The target was a restriction alleviation protein of the Lar family, from Bacillota.

Target sequence: MDKLAHKAKSLIENLRPIQEDSKVIPFPCPRCGHDRMNRDIIKNALSRYVDVYICNQCGRDEAVRDLANLAPLPFKDWGMVKGMWR

The binder was a 124-residue nanobody, numbered here sequentially along the chain, with this starting sequence: DVQLVESGGGLVQPGGSLRLSCAASGFTSSIYSMSWFRQAPGKEREFIGAIKLDNGEIYYAVSEKGRFTISRDNSKNTLYLQMNSLRPEDTAVYYCAAKARVPGLVFGLGKWYWGQGTLVTVSS

Folding the sequences together gives this model.
């Protein structure tokens, strides 16, 4: 059991309800930490590895990794988890 | 059940061309991509490229740009790999693969299906 990965995943998953309820304030992308999220949440990408919206640039990176059978960015390395997001 | 059968491998001279085919059967709506990989003797399996089944978008490994082309015939459920300007270092077993969603899981936790491979030998 990877304790840090499980805790990181749970932290990220808790954002999903907030992303859907936010009407005004754009969240930074939980994966990269940059201010790249579309204000219209459905126009963003869904992560392939955890149930949360991410920016389209991160979505493309996940797609390339998935299609090439490469390991995903570990959850502990997501900007949200590394403290680029408070 | 999902089956992938590669064909078209064989012996070809350097500078030659070869077209590989992958006949797919038993696909369900859960299959979202098809891919080509290869494995040369003593090396790890190498990604060549993939096609997304929902929109036809194709991704290539950077190292393969310009010589290899992926295409798909939806009516025949067949994936192709056109290989041009072949070199001895292209000698490998070429594998077709498909990835499926597993119900209740996000995409990245899906299942890979692999063909048995077709041997391509590039030699003078």
């Amino acid at each position: 059991m990877d304790k840090l990965a499980h805790k990181a995943k749970s932290l990220i998953e808790n954002l999903r309800p907030i992303q859907e309820d936010s009407k005004v304030i754009p969240f930074p992308c939980p994966r990269c930490g940059h201010d790249r999220m579309n204000r219209d949440i459905i126009k963003n990408a869904l992560s392939r590895y955890v149930d949360v919206y991410i920016c389209n640039q991160c979505g493309r990176d996940e797609a390339v990794r998935d299609l090439a059978n490469l390991a995903p960015l570990p959850f502990k390395d997501w900007g949200m988890v590394k403290g680029m997001w408070r | 059940d999902v089956q992938l059968v590669e064909s078209g491998g064989g012996l070809v001279q350097p500078g030659g061309s070869l077209r590989l085919s992958c006949a797919a059967s038993g696909f369900t709506s859960s299959i979202y991509s098809m891919s080509w990989f290869r494995q040369a003797p003593g090396k790890e399996r190498e990604f060549i490229g993939a096609i997304k089944l929902d929109n036809g978008e194709i991704y290539y490994a950077v190292s393969e740009k310009g010589r290899f082309t992926i295409s798909r015939d939806n009516s025949k459920n067949t994936l192709y790999l056109q290989m041009n300007s072949l070199r001895p270092e292209d000698t490998a077993v070429y594998y077709c693969a498909a990835k499926a969603r597993v119900p209740g899981l996000v995409f990245g936790l899906g299942k890979w299906y692999w063909g048995q491979g077709t041997l391509v030998t590039v030699s003078s």

The site on the target comprised a helical surface bearing Arg60, Ala63, Val64, Asp66, Leu67 and Ala68, together with the loop residues Arg48, Tyr49 and Asn69. All structures and binding outcomes here were computed, and none came from an assay. Each mutant was made from the best binder so far, the parent sequence, and replaced it only if it ranked higher.

With Trp112 to Phe, in CDR3, predicted affinity declined. Neither the starting design nor this mutant could be placed reliably on the target, so no contact could account for the cost of the smaller ring.

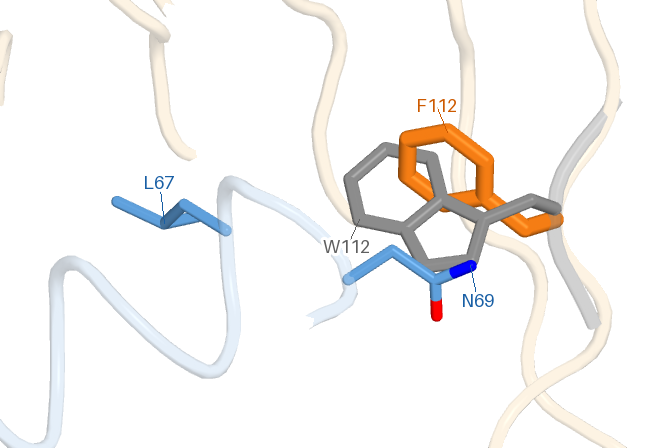
Trp112 to Phe near target Leu67 and Asn69, with the old binder laid onto the new pose, the old side chain gray, the new one orange and target residues blue. Dashes in these pictures mark polar contacts in a single prediction; the text follows the consensus of the predictions, so the two can differ.

The computed verdict on Tyr32 to Trp, in CDR1, was weaker binding. The edit traded a phenol for a bulkier indole, but the binding geometry was uncertain with either.

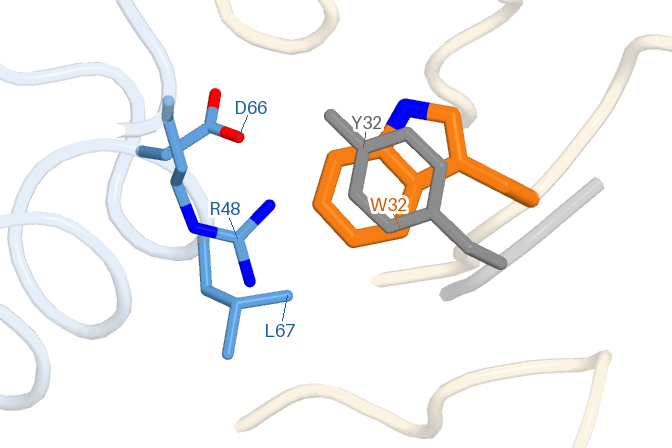
Tyr32 to Trp, with target Arg48, Asp66 and Leu67.

Swapped into the parent sequence, Tyr59 to Thr impaired predicted binding. CDR2 gave up an aromatic ring for a short, branched side chain, with no trustworthy complex to show why that mattered.

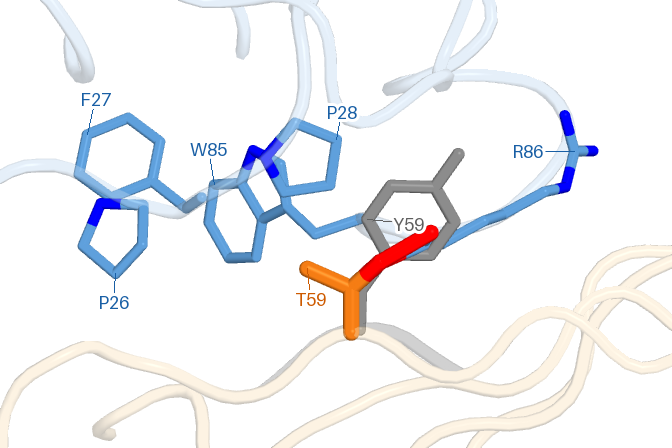
Tyr59 to Thr, with the old binder laid onto the new pose near target Pro26, Phe27, Pro28, Trp85 and Arg86.

Modelled binding for Pro103 to Gly seemed weaker than for the parent sequence. Glycine may have loosened CDR3, though without a dependable pose that remained a guess.

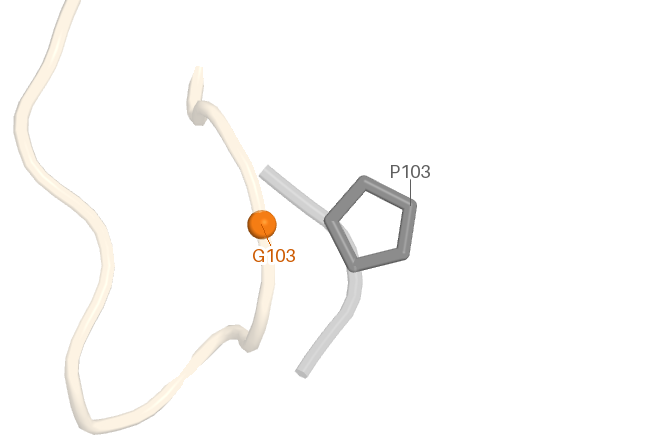
Pro103 to Gly, with no target residue near enough to draw.

The binder with Gly108 to Tyr was expected to bind less avidly than the parent sequence. The edit put a large ring at a flexible point in CDR3, but the placement was again too uncertain to interpret.

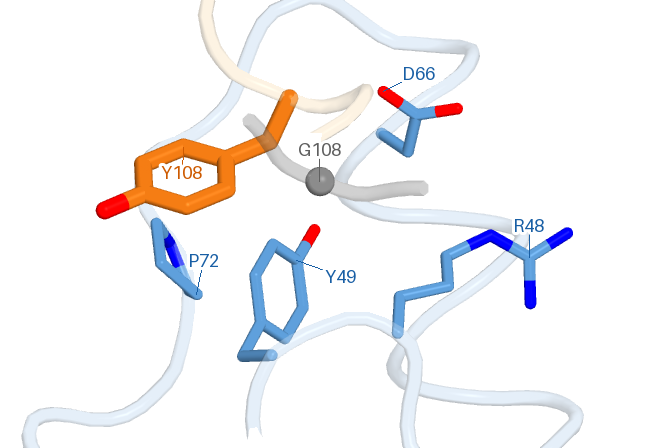
Gly108 to Tyr, with target Arg48, Tyr49, Asp66 and Pro72.

Lys52 to Asp, in CDR2, was predicted to enhance affinity and was carried forward. The binder now took up a well-defined position, with its Asp52 forming a salt bridge to target Arg48. Lysine would have brought a positive charge toward that arginine, so the reversal probably turned repulsion into attraction.

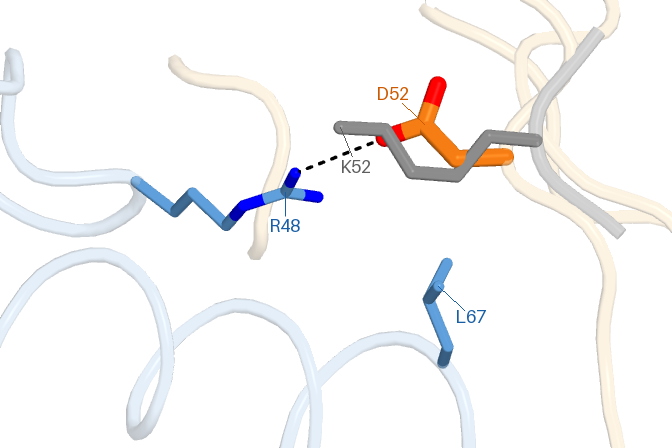
Lys52 to Asp, with target Arg48 and Leu67.

With Phe107 to Leu, in CDR3, predicted affinity improved greatly, and the edit was kept. Both side chains lay against target Arg48, so the contacts alone did not explain so large a gain. Perhaps the smaller, more pliable leucine fitted better along the arginine's aliphatic stem.

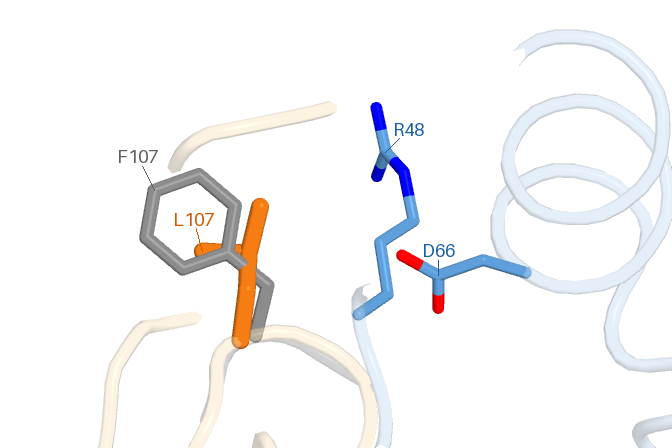
Phe107 to Leu, with target Arg48 and Asp66.

For Ile51 to Ser together with Trp112 to Thr, the computed verdict was poorer binding. Binder residue 51 only grazed target Leu67 in either form. Trp112 had rested on target Leu67 and Asn69 and hydrogen-bonded to the latter, whereas threonine scarcely reached Asn69, although binder Lys99 gained packing against target Asp66. The lost aromatic surface seemed the likelier cause, but serine could also have disturbed the nanobody's own packing.

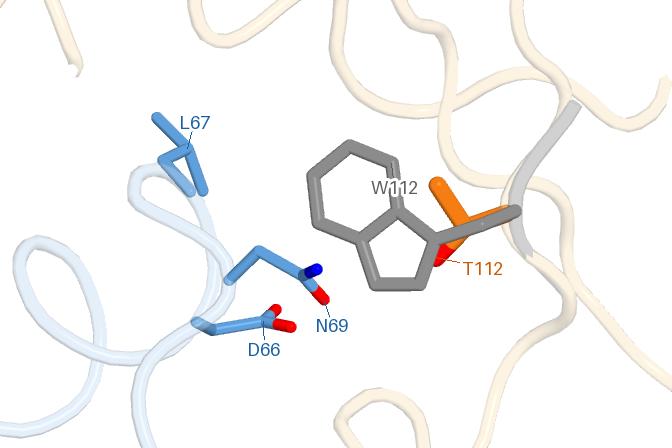
Trp112 to Thr, with target Asp66, Leu67 and Asn69.

Introduced together, Tyr59 to Asp and Gly108 to Glu severely impaired predicted binding. In the parent sequence, Tyr59 covered target Val64 and Leu67, and Gly108 made a main-chain hydrogen bond with the backbone of target Arg48. The mutant had no reliable pose. A carboxylate would suit that hydrophobic patch poorly, and glutamate might have strained the backbone pairing, but the two effects could not be separated.

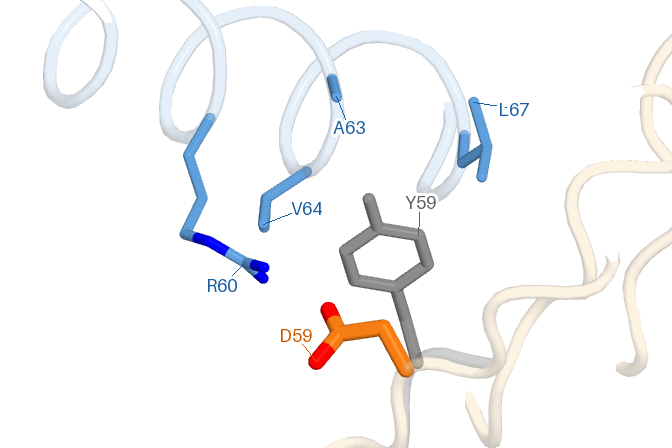
Tyr59 to Asp, with the mutant laid onto the earlier design's pose beside target Arg60, Ala63, Val64 and Leu67.

Modelled binding for Val106 to Pro seemed stronger, and this mutant became the parent sequence. Valine had touched target Arg48 and Tyr49, while proline kept only Tyr49. However, binder Leu107 gained a backbone-to-backbone hydrogen bond with target Arg48, and binder Leu109 settled against target Tyr49. Proline plausibly held CDR3 in a shape that let its neighbours engage.

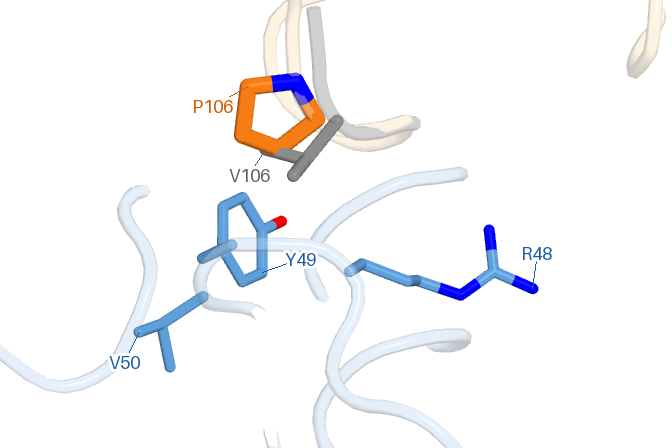
Val106 to Pro, with target Arg48, Tyr49 and Val50.

The binder with Ser33 to Gly and Trp112 to Phe was expected to bind more avidly, and both edits were retained. The contacts offered no explanation, since they thinned. Gly33 only brushed target Leu67, where serine had packed. Phe112 still leaned on target Asn69 but lost the hydrogen bond and the Leu67 contact, and binder Phe37 also left Asn69. Neither edit could be credited alone, and Phe112 by itself had ranked lower in the poorly placed starting design.

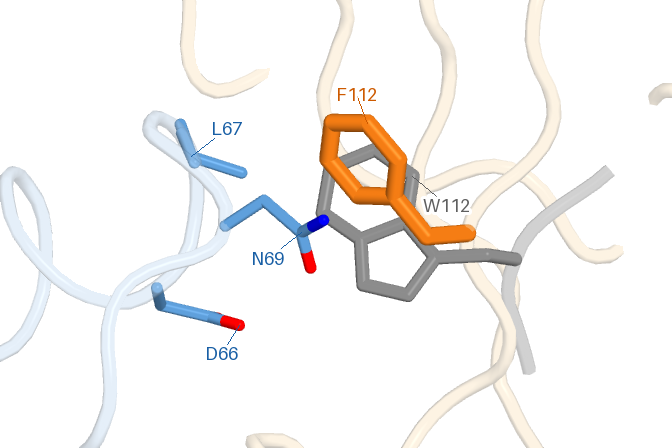
Trp112 to Phe, with target Asp66, Leu67 and Asn69.

Leu109 to Phe was roughly neutral for predicted affinity, so leucine stayed. Both residues sat against target Tyr49, suggesting that either hydrophobic side chain would serve.

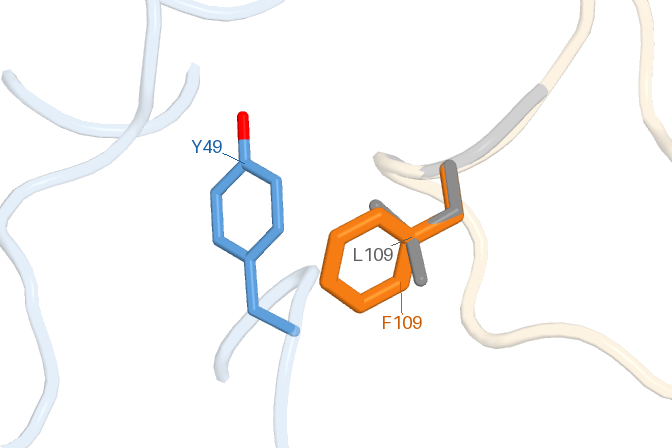
Leu109 to Phe, with target Tyr49.

With Gly33 to Met and Lys99 to His, predicted affinity fell steeply. The complex could no longer be modelled with confidence. Binder Lys99 had formed a salt bridge with target Asp66, which a shorter, mostly neutral histidine would struggle to keep, and methionine added bulk beside target Leu67. Either edit could have been responsible.

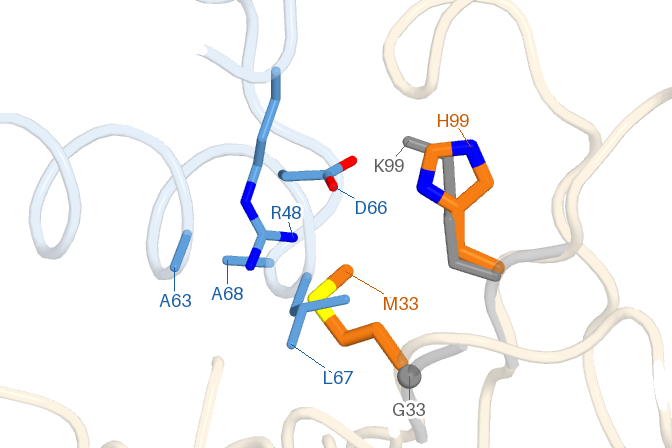
Gly33 to Met and Lys99 to His, with the mutant laid onto the earlier design's pose near target Arg48, Ala63, Asp66, Leu67 and Ala68.

The computed verdict on Met34 to Leu was little change, and methionine was retained. Neither version of this CDR1 residue made a persistent contact with the target, consistent with a conservative swap outside the interface.

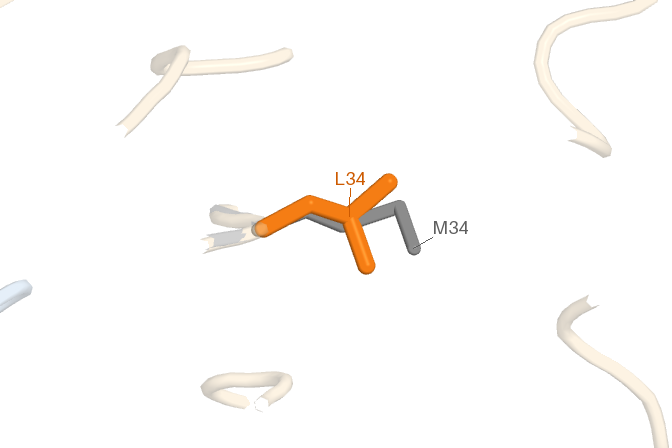
Met34 to Leu, with no target residue near enough to draw.

Placed in the parent sequence, Tyr32 to Arg weakened predicted binding. Tyrosine had both packed against target Asp66 and hydrogen-bonded to it. Arginine made a salt bridge there, and binder Lys99 gained a hydrogen bond to the same aspartate's backbone, but the new positive charge lay close to target Arg48. That repulsion and the lost ring apparently outweighed the gains.

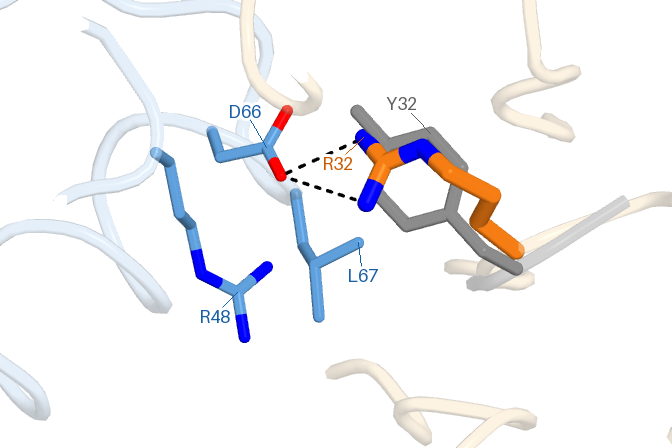
Tyr32 to Arg, with target Arg48, Asp66 and Leu67.

Modelled binding for Gly33 to Leu seemed far weaker than for the parent sequence. Leucine made fuller contact than glycine, reaching target Asp66 and Leu67, and binder Phe47 also met Leu67. Yet binder Ser35 lost its hydrogen bond to the backbone of target Leu67, and binder Tyr59 lost target Arg60 and Ala63. The added bulk probably acted as a wedge, shifting the helix from its seat.

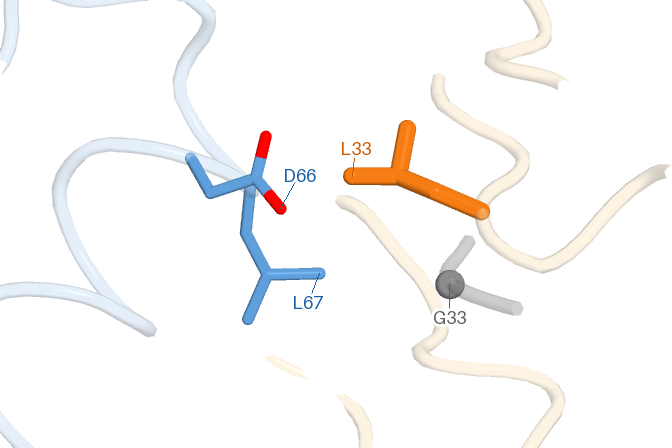
Gly33 to Leu, with target Asp66 and Leu67.

The binder with Asp52 to Val and Leu107 to Tyr was expected to bind less avidly than the parent sequence. Valine gave up the salt bridge and merely skimmed target Arg48 and Leu67. Tyr107 still lay on target Arg48 but without the backbone hydrogen bond, and binder Tyr59 lost target Leu67. Both edits appeared to loosen the hold on one arginine, and their shares were unresolved.

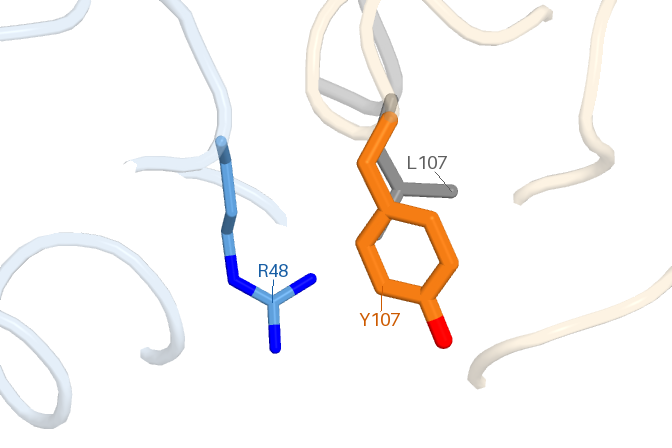
Leu107 to Tyr, with target Arg48.

The best design overall combined Ser33 to Gly, Lys52 to Asp, Val106 to Pro, Phe107 to Leu and Trp112 to Phe. It had a confidently modelled interface and was predicted to bind far better than the starting design.

Final sequence: DVQLVESGGGLVQPGGSLRLSCAASGFTSSIYGMSWFRQAPGKEREFIGAIDLDNGEIYYAVSEKGRFTISRDNSKNTLYLQMNSLRPEDTAVYYCAAKARVPGLPLGLGKFYWGQGTLVTVSS

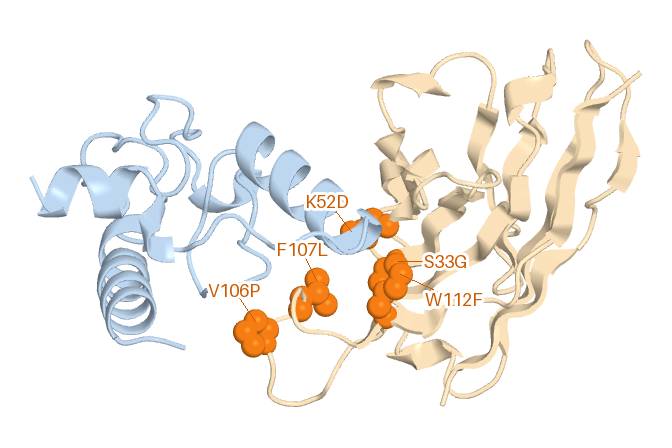
The whole final complex, with the target pale blue, the binder pale orange and side chains that differ from the start shown as orange spheres.

The predictions favored a binder that held both the target's Arg48 loop and its helix. Target Arg48 was best met by aspartate at binder position 52, leucine at 107, and backbone hydrogen bonds from Leu107 and Gly108. Target Tyr49 suited proline at binder position 106 and either leucine or phenylalanine at 109.

Along the helix, the favored binder laid Tyr59 across target Arg60, Ala63, Val64 and Leu67, and engaged target Asp66 with its Tyr32 and Lys99. Its small Ser35 and Ala50 met the backbone and surface of target Leu67, its framework Phe37 and Phe47 covered target Ala68, and an aromatic ring at 112 rested on target Asn69. The predictions argued against bulk at binder position 33 and positive charge at 32 or 52, near target Arg48. Less certainly, because the edits came in pairs, they also disfavored acids at 59 and 108, histidine at 99 and a small side chain at 112.